Binder design against a molybdenum transporter from Flavobacteriales

The target is a molybdenum transporter from Flavobacteriales.

Target sequence: MNYKIKSRIWIEGTNGTYLAEGRITLLKEIMITGSISSAAKKMKMSYKKAWEIIDGMNKEAKNPVVIRVSGGKGGGGTQVTDEGIKMIKLFESLNKKCQQYLDKELKKVVF

Starting binder sequence: MDVLDKFLLLLDKLGDDEENKKLVKEAIKEAKTKNDKKYVLWMMIDLFGKKATDETKKRFDEIGKEYFN

Folding the sequences together gives this model.
């Protein structure tokens, strides 16, 4: 019988969650669409919820991860910044390392 | 003039997407804090900014700088 271990991590900031799987997915969808509303729709999330997530991340961040733009390519009013791209890479790297560690440890377990 | 009144005036000049206009009007009605008002601006730009005239886009930028940085 082959077992598989699943994990979920998130990073807390000073006043709440900063980064999490769902938040990274939202950033990626904004990168693709240039729009919070389009990203929220794809994720079946209300616009207000999506915006509150973005606003919360910006408050926890050293520099804004998403900024407002008035006429960028793709037609949307929002853009993921270089800081936002860096945070996506950082979170995915940490998540991957965590999963790799757990996969390795699971092989040592006797059921 | 309160920033919410400016939002209502701009909304009247925007296209004919009545569903999205209704969403914005509800957000304006419920807005109480500065952060709520910031949310309304982001919503308007996100929903309408692509099709807005250059004049309206400039007005969004002016309001953002004046009230929210």
């Amino acid at each position: 019988m082959n077992y598989k271990i699943k994990s979920r991590i998130w990073i807390e900031g000073t006043n709440g969650t900063y980064l999490a799987e769902g938040r990274i997915t939202l950033l990626k969808e904004i990168m693709i669409t240039g729009s919070i509303s389009s990203a929220a729709k794809k994720m079946k999330m209300s616009y207000k919820k999506a915006w509150e997530i973005i606003d919360g991340m910006n408050k926890e961040a050293k520099n804004p991860v998403v900024i407002r733009v008035s006429g960028g390519k793709g037609g949307g009013g929002t853009q993921v910044t270089d800081e936002g791209i860096k945070m996506i890479k950082l979170f995915e790297s940490l998540n991957k390392k965590c999963q790799q560690y757990l996969d390795k440890e699971l092989k040592k377990v006797v059921f | 003039m309160d920033v919410l009144d400016k939002f209502l005036l701009l909304l009247d000049k925007l296209g004919d997407d009545e569903e999205n206009k209704k969403l914005v009007k509800e957000a304006i009605k419920e807005a109480k804090t500065k952060n709520d008002k910031k949310y309304v601006l982001w919503m308007m730009i996100d929903l309408f900014g692509k099709k807005a005239t250059d004049e309206t886009k400039k007005r969004f930028d002016e309001i953002g700088k004046e009230y929210f940085n």

Every structure here, and every verdict on whether a swap strengthens, weakens or preserves binding, is computed rather than measured.

1. Following the binder swaps N35L, W42Y and I45L, predicted binding is reduced, and the starting design remains the running best. All three sit on helix 3, where Asn35 hydrogen-bonds to target Asp55, Ile45 rests on target Arg68 and Gly77, and Trp42 nestles among target Ile36, Trp51, Val66, Ile67, Arg68 and Thr78. The mutant cannot be placed reliably on the target. The smaller ring at position 42 is a plausible cause, but the swaps' effects cannot be separated.

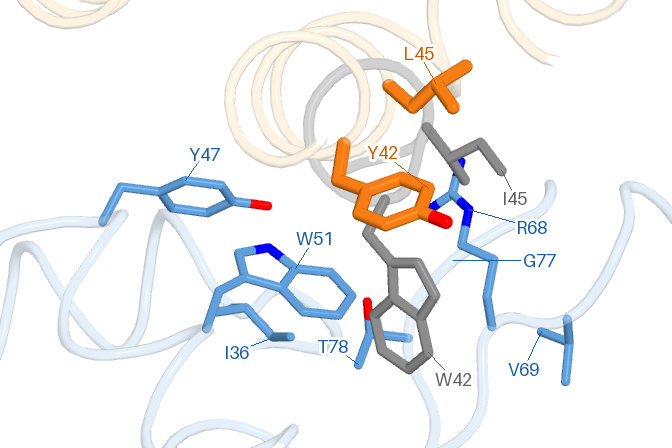
W42Y and I45L near target Ile36, Trp51, Arg68 and Gly77, with old side chains gray, new ones orange and target residues blue. Each close-up shows one of several predicted models, with close polar atoms joined by dashes; only those that persist from model to model count as bonds in the text.

2. Basically, L41R moves predicted binding neither up nor down, and it is not kept. Leu41 on binder helix 3 lies against target Arg68, and arginine holds that contact despite bringing like charges together. The binder's Asn35, Trp42 and Asp46 lose their links to target Asp55, Thr78 and Ser35, respectively, at little apparent cost.

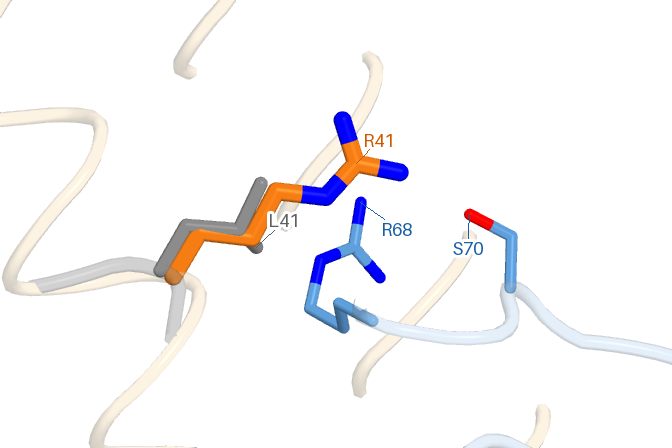
L41R beside target Arg68 and Ser70.

3. When D46L is introduced into the running best, modelled binding is weakened, so aspartate stays. Asp46 on binder helix 3 hydrogen-bonds to target Ser35 and Ser37 and to the backbone of target Ile36 and Ser37. Leucine is similar in size, but its side chain cannot accept hydrogen bonds, which may be why the mutant has no dependable bound structure.

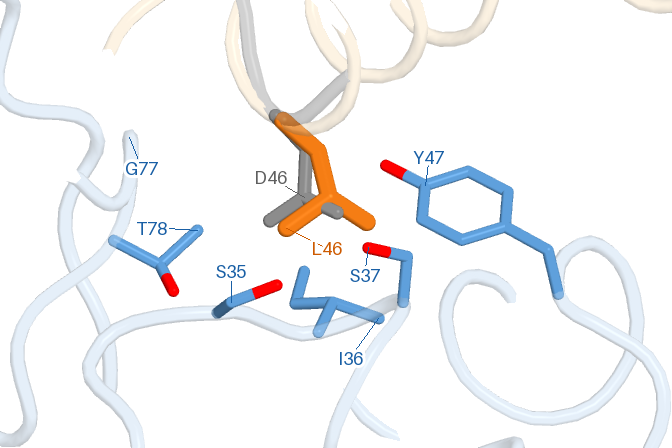
D46L laid onto the earlier design's pose, near target Ser35, Ile36, Ser37 and Tyr47.

4. Incorporating K38Y is not expected to alter affinity much, and the running best stands. Lys38 on binder helix 3 leans on target Trp51 and forms a salt bridge with target Asp55. Tyrosine keeps the Trp51 contact and trades the bridge for a hydrogen bond to target Arg68, while binder Asn35 and Trp42 let go of target Asp55 and Thr78, respectively. The new bond may offset the losses.

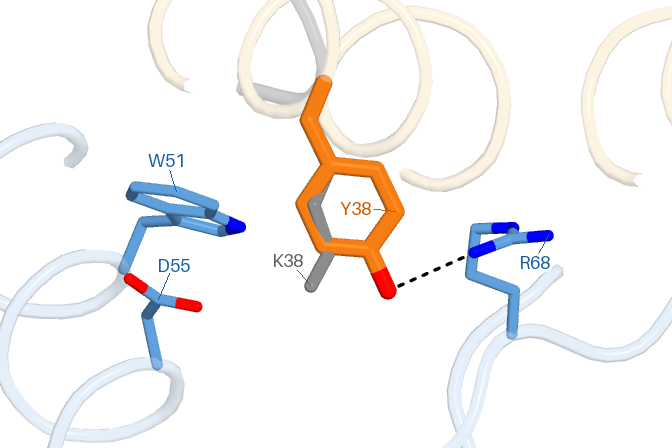
K38Y with target Trp51, Asp55 and Arg68.

5. If G49Q is made, predicted binding is comparable, and glycine is retained. Gly49, in a binder loop, only grazes target Ser70 and Gly75, whereas glutamine hydrogen-bonds to the backbone of target Val69 and meets target Gly76. Binder Lys57 also reaches target Gly71, but binder Leu41 leaves target Arg68 and binder Trp42 leaves target Thr78. Gains and losses appear to cancel.

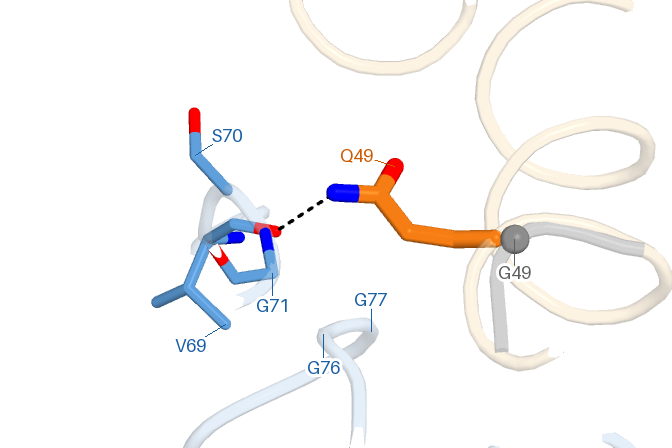
G49Q near target Val69, Ser70 and Gly76.

6. Following N35I, K38V and M43E, computed binding is reduced, and the mutant is set aside. On binder helix 3, the swaps remove the polar groups through which Asn35 and Lys38 hold target Asp55, and put a charge where Met43 lies on target Tyr47. No trustworthy complex emerges. Since K38Y gives up both Asp55 links without a net penalty, suspicion leans toward M43E, though it is not tested alone.

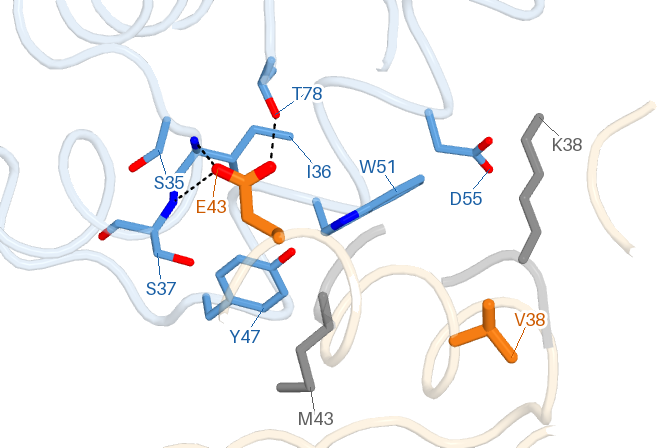
M43E and K38V with target Tyr47, Trp51 and Asp55.

7. Basically, W42E pushes predicted binding downward, and it is dropped. Binder Trp42 spreads its broad ring over a largely nonpolar patch that includes target Ile36, Trp51, Val66 and Ile67. Glutamate probably covers too little of it and is costly to bury, even with target Arg68 nearby. The mutant's placement is too uncertain to assign new contacts.

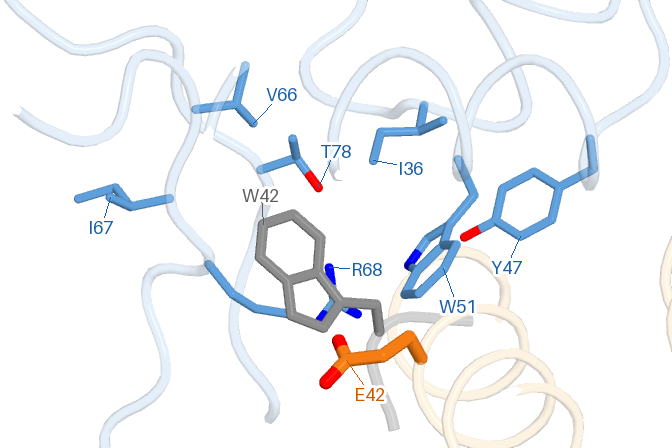
W42E amid target Ile36, Trp51, Val66, Ile67 and Arg68.

8. When L23E, Y39M and L41M are introduced together, predicted binding is greatly improved, and this mutant becomes the running best. On binder helix 2, Glu23 brushes target Lys41 and Tyr47, where leucine has no lasting contact. On helix 3, Met39 takes over tyrosine's packing against target Tyr47, Lys48 and Trp51, while Met41 meets target Arg68 more lightly than leucine does. Elsewhere, binder Asn35 settles on target Trp51 and binder Asp36 gains a salt bridge with target Lys48. Flexible methionines may let the helix seat better, but no single swap can take the credit.

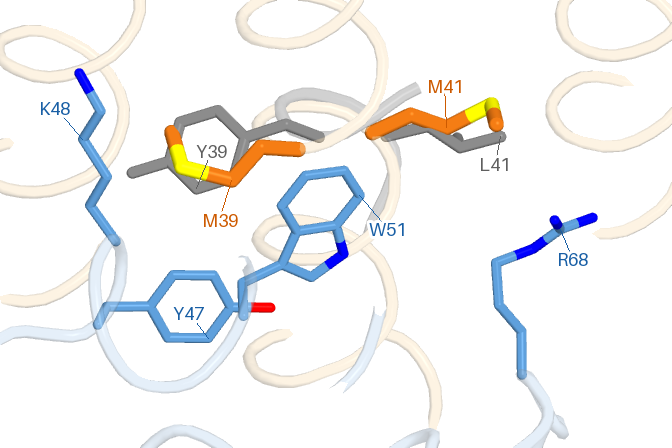
Y39M and L41M with target Tyr47, Lys48, Trp51 and Arg68.

9. Incorporating D46G is predicted to reduce affinity, so it is not adopted. In the running best, Asp46 hydrogen-bonds to target Ser35 and Thr78 and to the backbone of target Ile36 and Ser37. Glycine keeps none of this, and the bond from binder Trp42's backbone to target Tyr47 also goes. New contacts from binder Lys57 and Asp61 to target Gly71 and Ser70 do not compensate. As with D46L, the missing carboxylate is the likely cause.

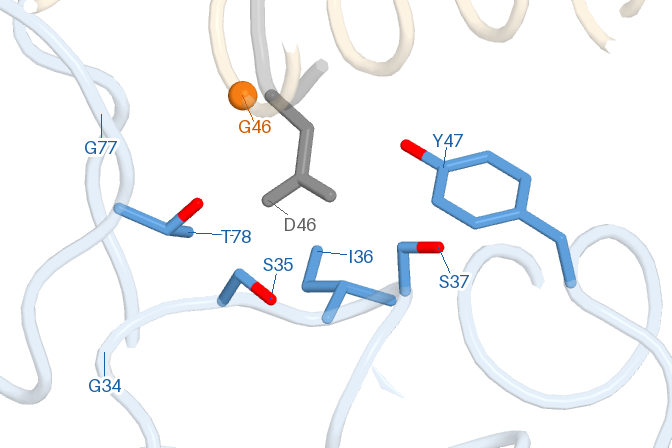
D46G near target Ser35, Ile36, Ser37 and Thr78.

10. If W42L is made, binding is expected to be far poorer, and tryptophan stays. The mutant finds no convincing position on the target. Leucine is hydrophobic but much smaller than binder Trp42, which spans target Ile36, Trp51 and the strand from Val66 to Arg68. Together with W42E, this suggests that the site needs a large, flat side chain as well as a nonpolar one.

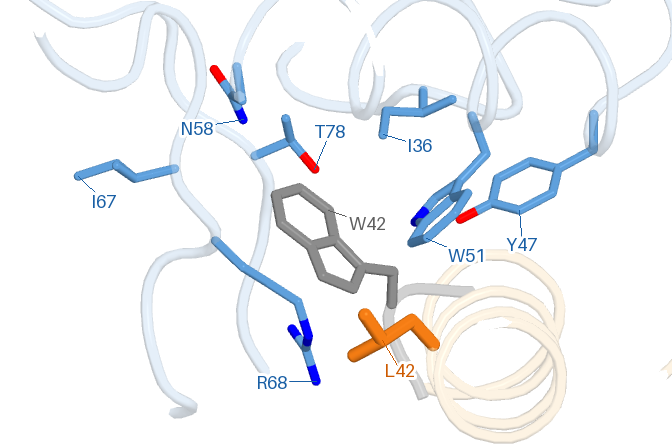
W42L among target Ile36, Tyr47, Trp51, Ile67 and Arg68.

11. Following M41E, W42S and K50N, modelled binding is sharply reduced, and none is kept. Binder Glu41 loses touch with target Arg68, Ser42 retains only target Trp51 and Arg68 from tryptophan's partners, and loop residue 50 moves from target Gly75 to a hydrogen bond with the backbone of target Gly34. The whole binder shifts, so that its Asp16 and Asp17 pair with target Lys41 and its Val24 meets target Tyr47. Meanwhile its Asn35 and Lys38 leave target Trp51, and its Asp36 leaves target Lys48. Losing the tryptophan anchor could explain the shift, although the other swaps may contribute.

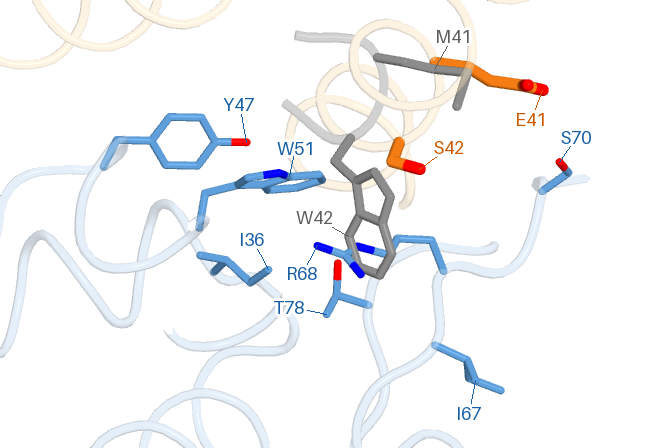
W42S and M41E with target Ile36, Trp51, Arg68 and Ser70.

12. Basically, I45V pushes predicted binding upward, and the swap joins the running best. Valine, on binder helix 3, sits against target Arg68 and Gly77 just as isoleucine does. The gains come on helix 4, where binder Lys57 meets target Gly71 and binder Asp61 hydrogen-bonds to target Ser70. Trimming one carbon may let the binder approach this target loop more closely.

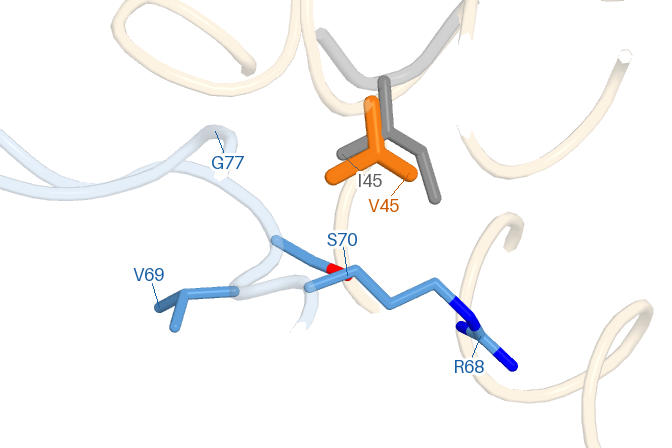
I45V beside target Arg68, Val69, Ser70 and Gly77.

13. When K57F is introduced into the running best, computed binding is weakened, so lysine remains. Lys57 on binder helix 4 lies along target Ser70 and Gly71. Phenylalanine keeps both and adds target Gly76, which also gains a backbone hydrogen bond with binder Gly49. However, binder Phe60 and Asp61 both lose target Ser70, suggesting that the rigid ring makes its contacts at its neighbors' expense.

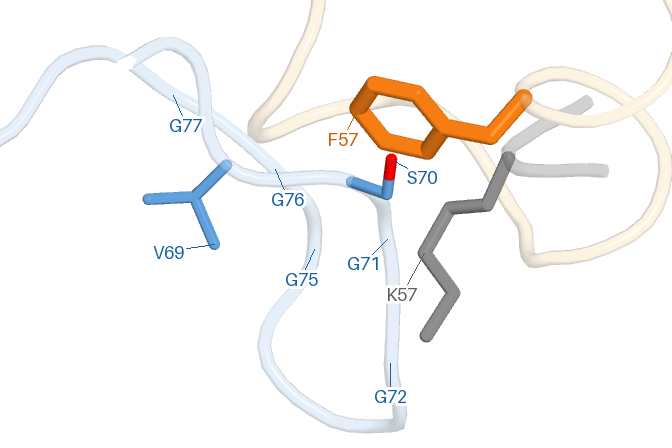
K57F with target Ser70, Gly71 and Gly76.

14. Incorporating G49W is expected to reduce affinity, and the running best is unchanged. Binder Gly49 skims target Gly76 and Gly77, while tryptophan presses on both and on target Ser70. In exchange, binder Lys57 loses target Ser70 and Gly71, and binder Phe60 loses Ser70 too. Glutamine is tolerated here in the starting design, so the trouble is probably a ring bulky enough to displace helix 4 from the target loop.

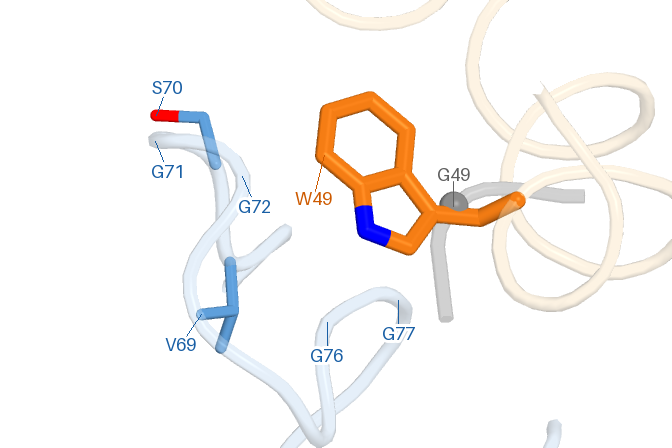
G49W near target Ser70, Gly71, Gly76 and Gly77.

15. If E23Q is made, predicted binding is much the same, and glutamate is retained. Binder Glu23 has only glancing contact with target Ser37, Lys41 and Tyr47, and glutamine still brushes Ser37 and Tyr47. The negative charge therefore seems to add little, and is unlikely to explain the gain in mutant 8.

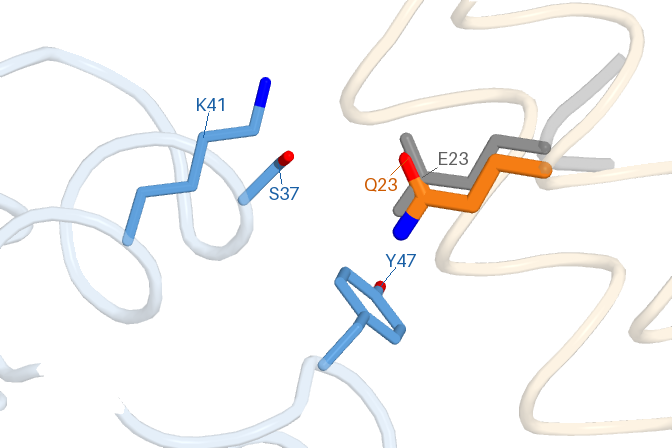
E23Q with target Ser37, Lys41 and Tyr47.

16. Following R59K, predicted binding is enhanced, and this mutant becomes the running best. Neither arginine nor lysine at this position on binder helix 4 makes a lasting contact with the target. Elsewhere, the backbones of binder Gly49 and target Gly76 form a hydrogen bond, and binder Lys57 extends to target Gly72. The effect looks indirect, and the contacts do not show how it arises.

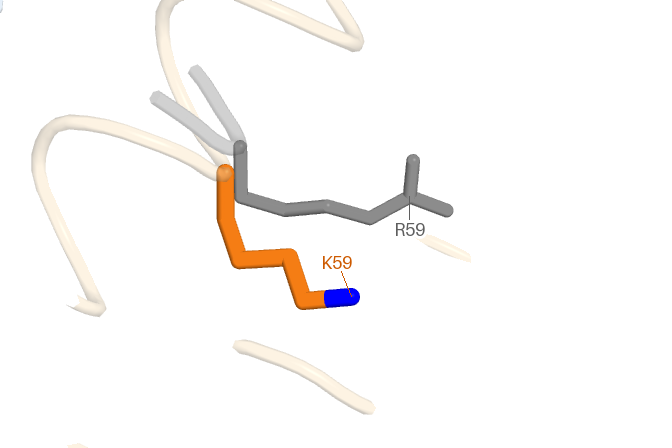
R59K, with no target residue close enough to be drawn.

17. Basically, N35E, M41L and M43K together push modelled binding steeply downward, and all are discarded. Binder Asn35 rests on target Trp51, whereas Glu35 brings a negative charge close to target Asp55. Binder Leu41 keeps methionine's contact with target Arg68, and Lys43 keeps the packing and backbone hydrogen bond to target Tyr47. Binder Asp46 gains bonds to target Ser35 and Ser37, and binder Lys50 meets target Gly75, but the salt bridge from binder Asp36 to target Lys48 disappears, along with both contacts gained in mutant 16. Charge repulsion and the loss of Met43 are both plausible causes, and neither is isolated here.

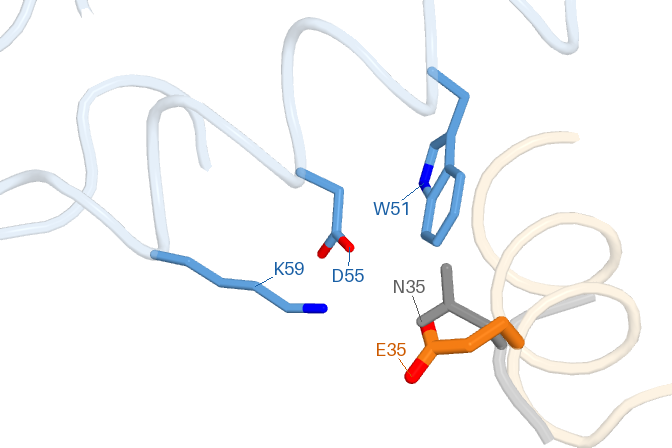
N35E near target Trp51, Asp55 and Lys59.

18. When M43L is introduced into the running best, predicted binding is greatly weakened, so methionine stays. Leucine preserves both the packing on target Tyr47 and the backbone hydrogen bond to it, so local contacts do not explain the drop. Farther away, binder Asp36 loses target Lys48 and binder Phe60 loses target Ser70. Methionine's slender, uncharged chain may seat helix 3 in a way that branched leucine cannot, and perhaps charged lysine and glutamate cannot either.

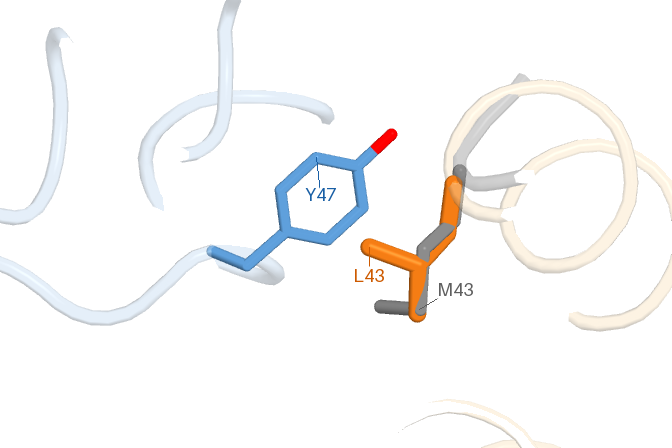
M43L beside target Tyr47.

The best design overall is mutant 16, which carries L23E, Y39M, L41M, I45V and R59K and is predicted to bind far better than the starting design, with a confidently modelled interface.

Final binder sequence: MDVLDKFLLLLDKLGDDEENKKEVKEAIKEAKTKNDKKMVMWMMVDLFGKKATDETKKKFDEIGKEYFN

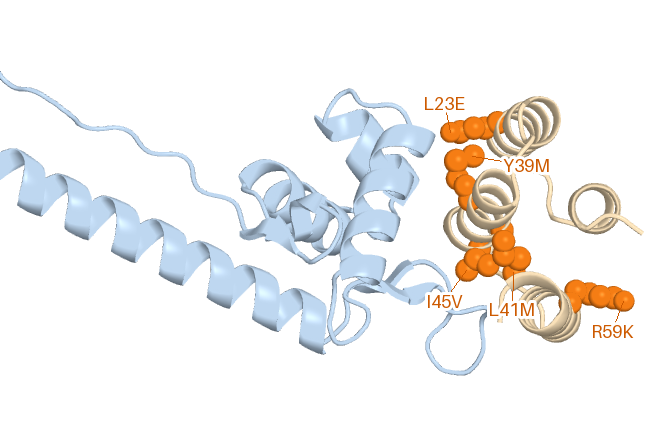
The whole final complex, with the target pale blue, the binder pale orange and side chains that differ from the start as orange spheres.

The predictions favor an interface carried by binder helix 3. It needs a large aromatic, Trp42, against target Ile36, Trp51 and Val66 to Arg68; a carboxylate, Asp46, to hydrogen-bond with target Thr78 and the target backbone at Ile36 and Ser37; and a flexible nonpolar chain, Met43, on target Tyr47. Valine is preferred to isoleucine at binder position 45. Binder Met39 fits against target Tyr47, Lys48 and Trp51, though its own contribution is untested. The salt bridge from binder Asp36 to target Lys48 looks worth protecting, since it appears with the large gain and is missing from every large loss that yields a usable structure.

A second patch joins the binder's Gly49 backbone, Lys57, Phe60 and Asp61 to the glycine-rich target loop from Ser70 to Gly76, with lysine favored over arginine at nearby binder position 59. Binder positions 23, 38 and 41 each tolerate the one swap tried there alone. The predictions argue against shrinking binder Trp42, removing the carboxylate of Asp46, replacing Met43 even conservatively, putting bulky rings at positions 49 or 57 and, less certainly, placing an acid at position 35 beside target Asp55.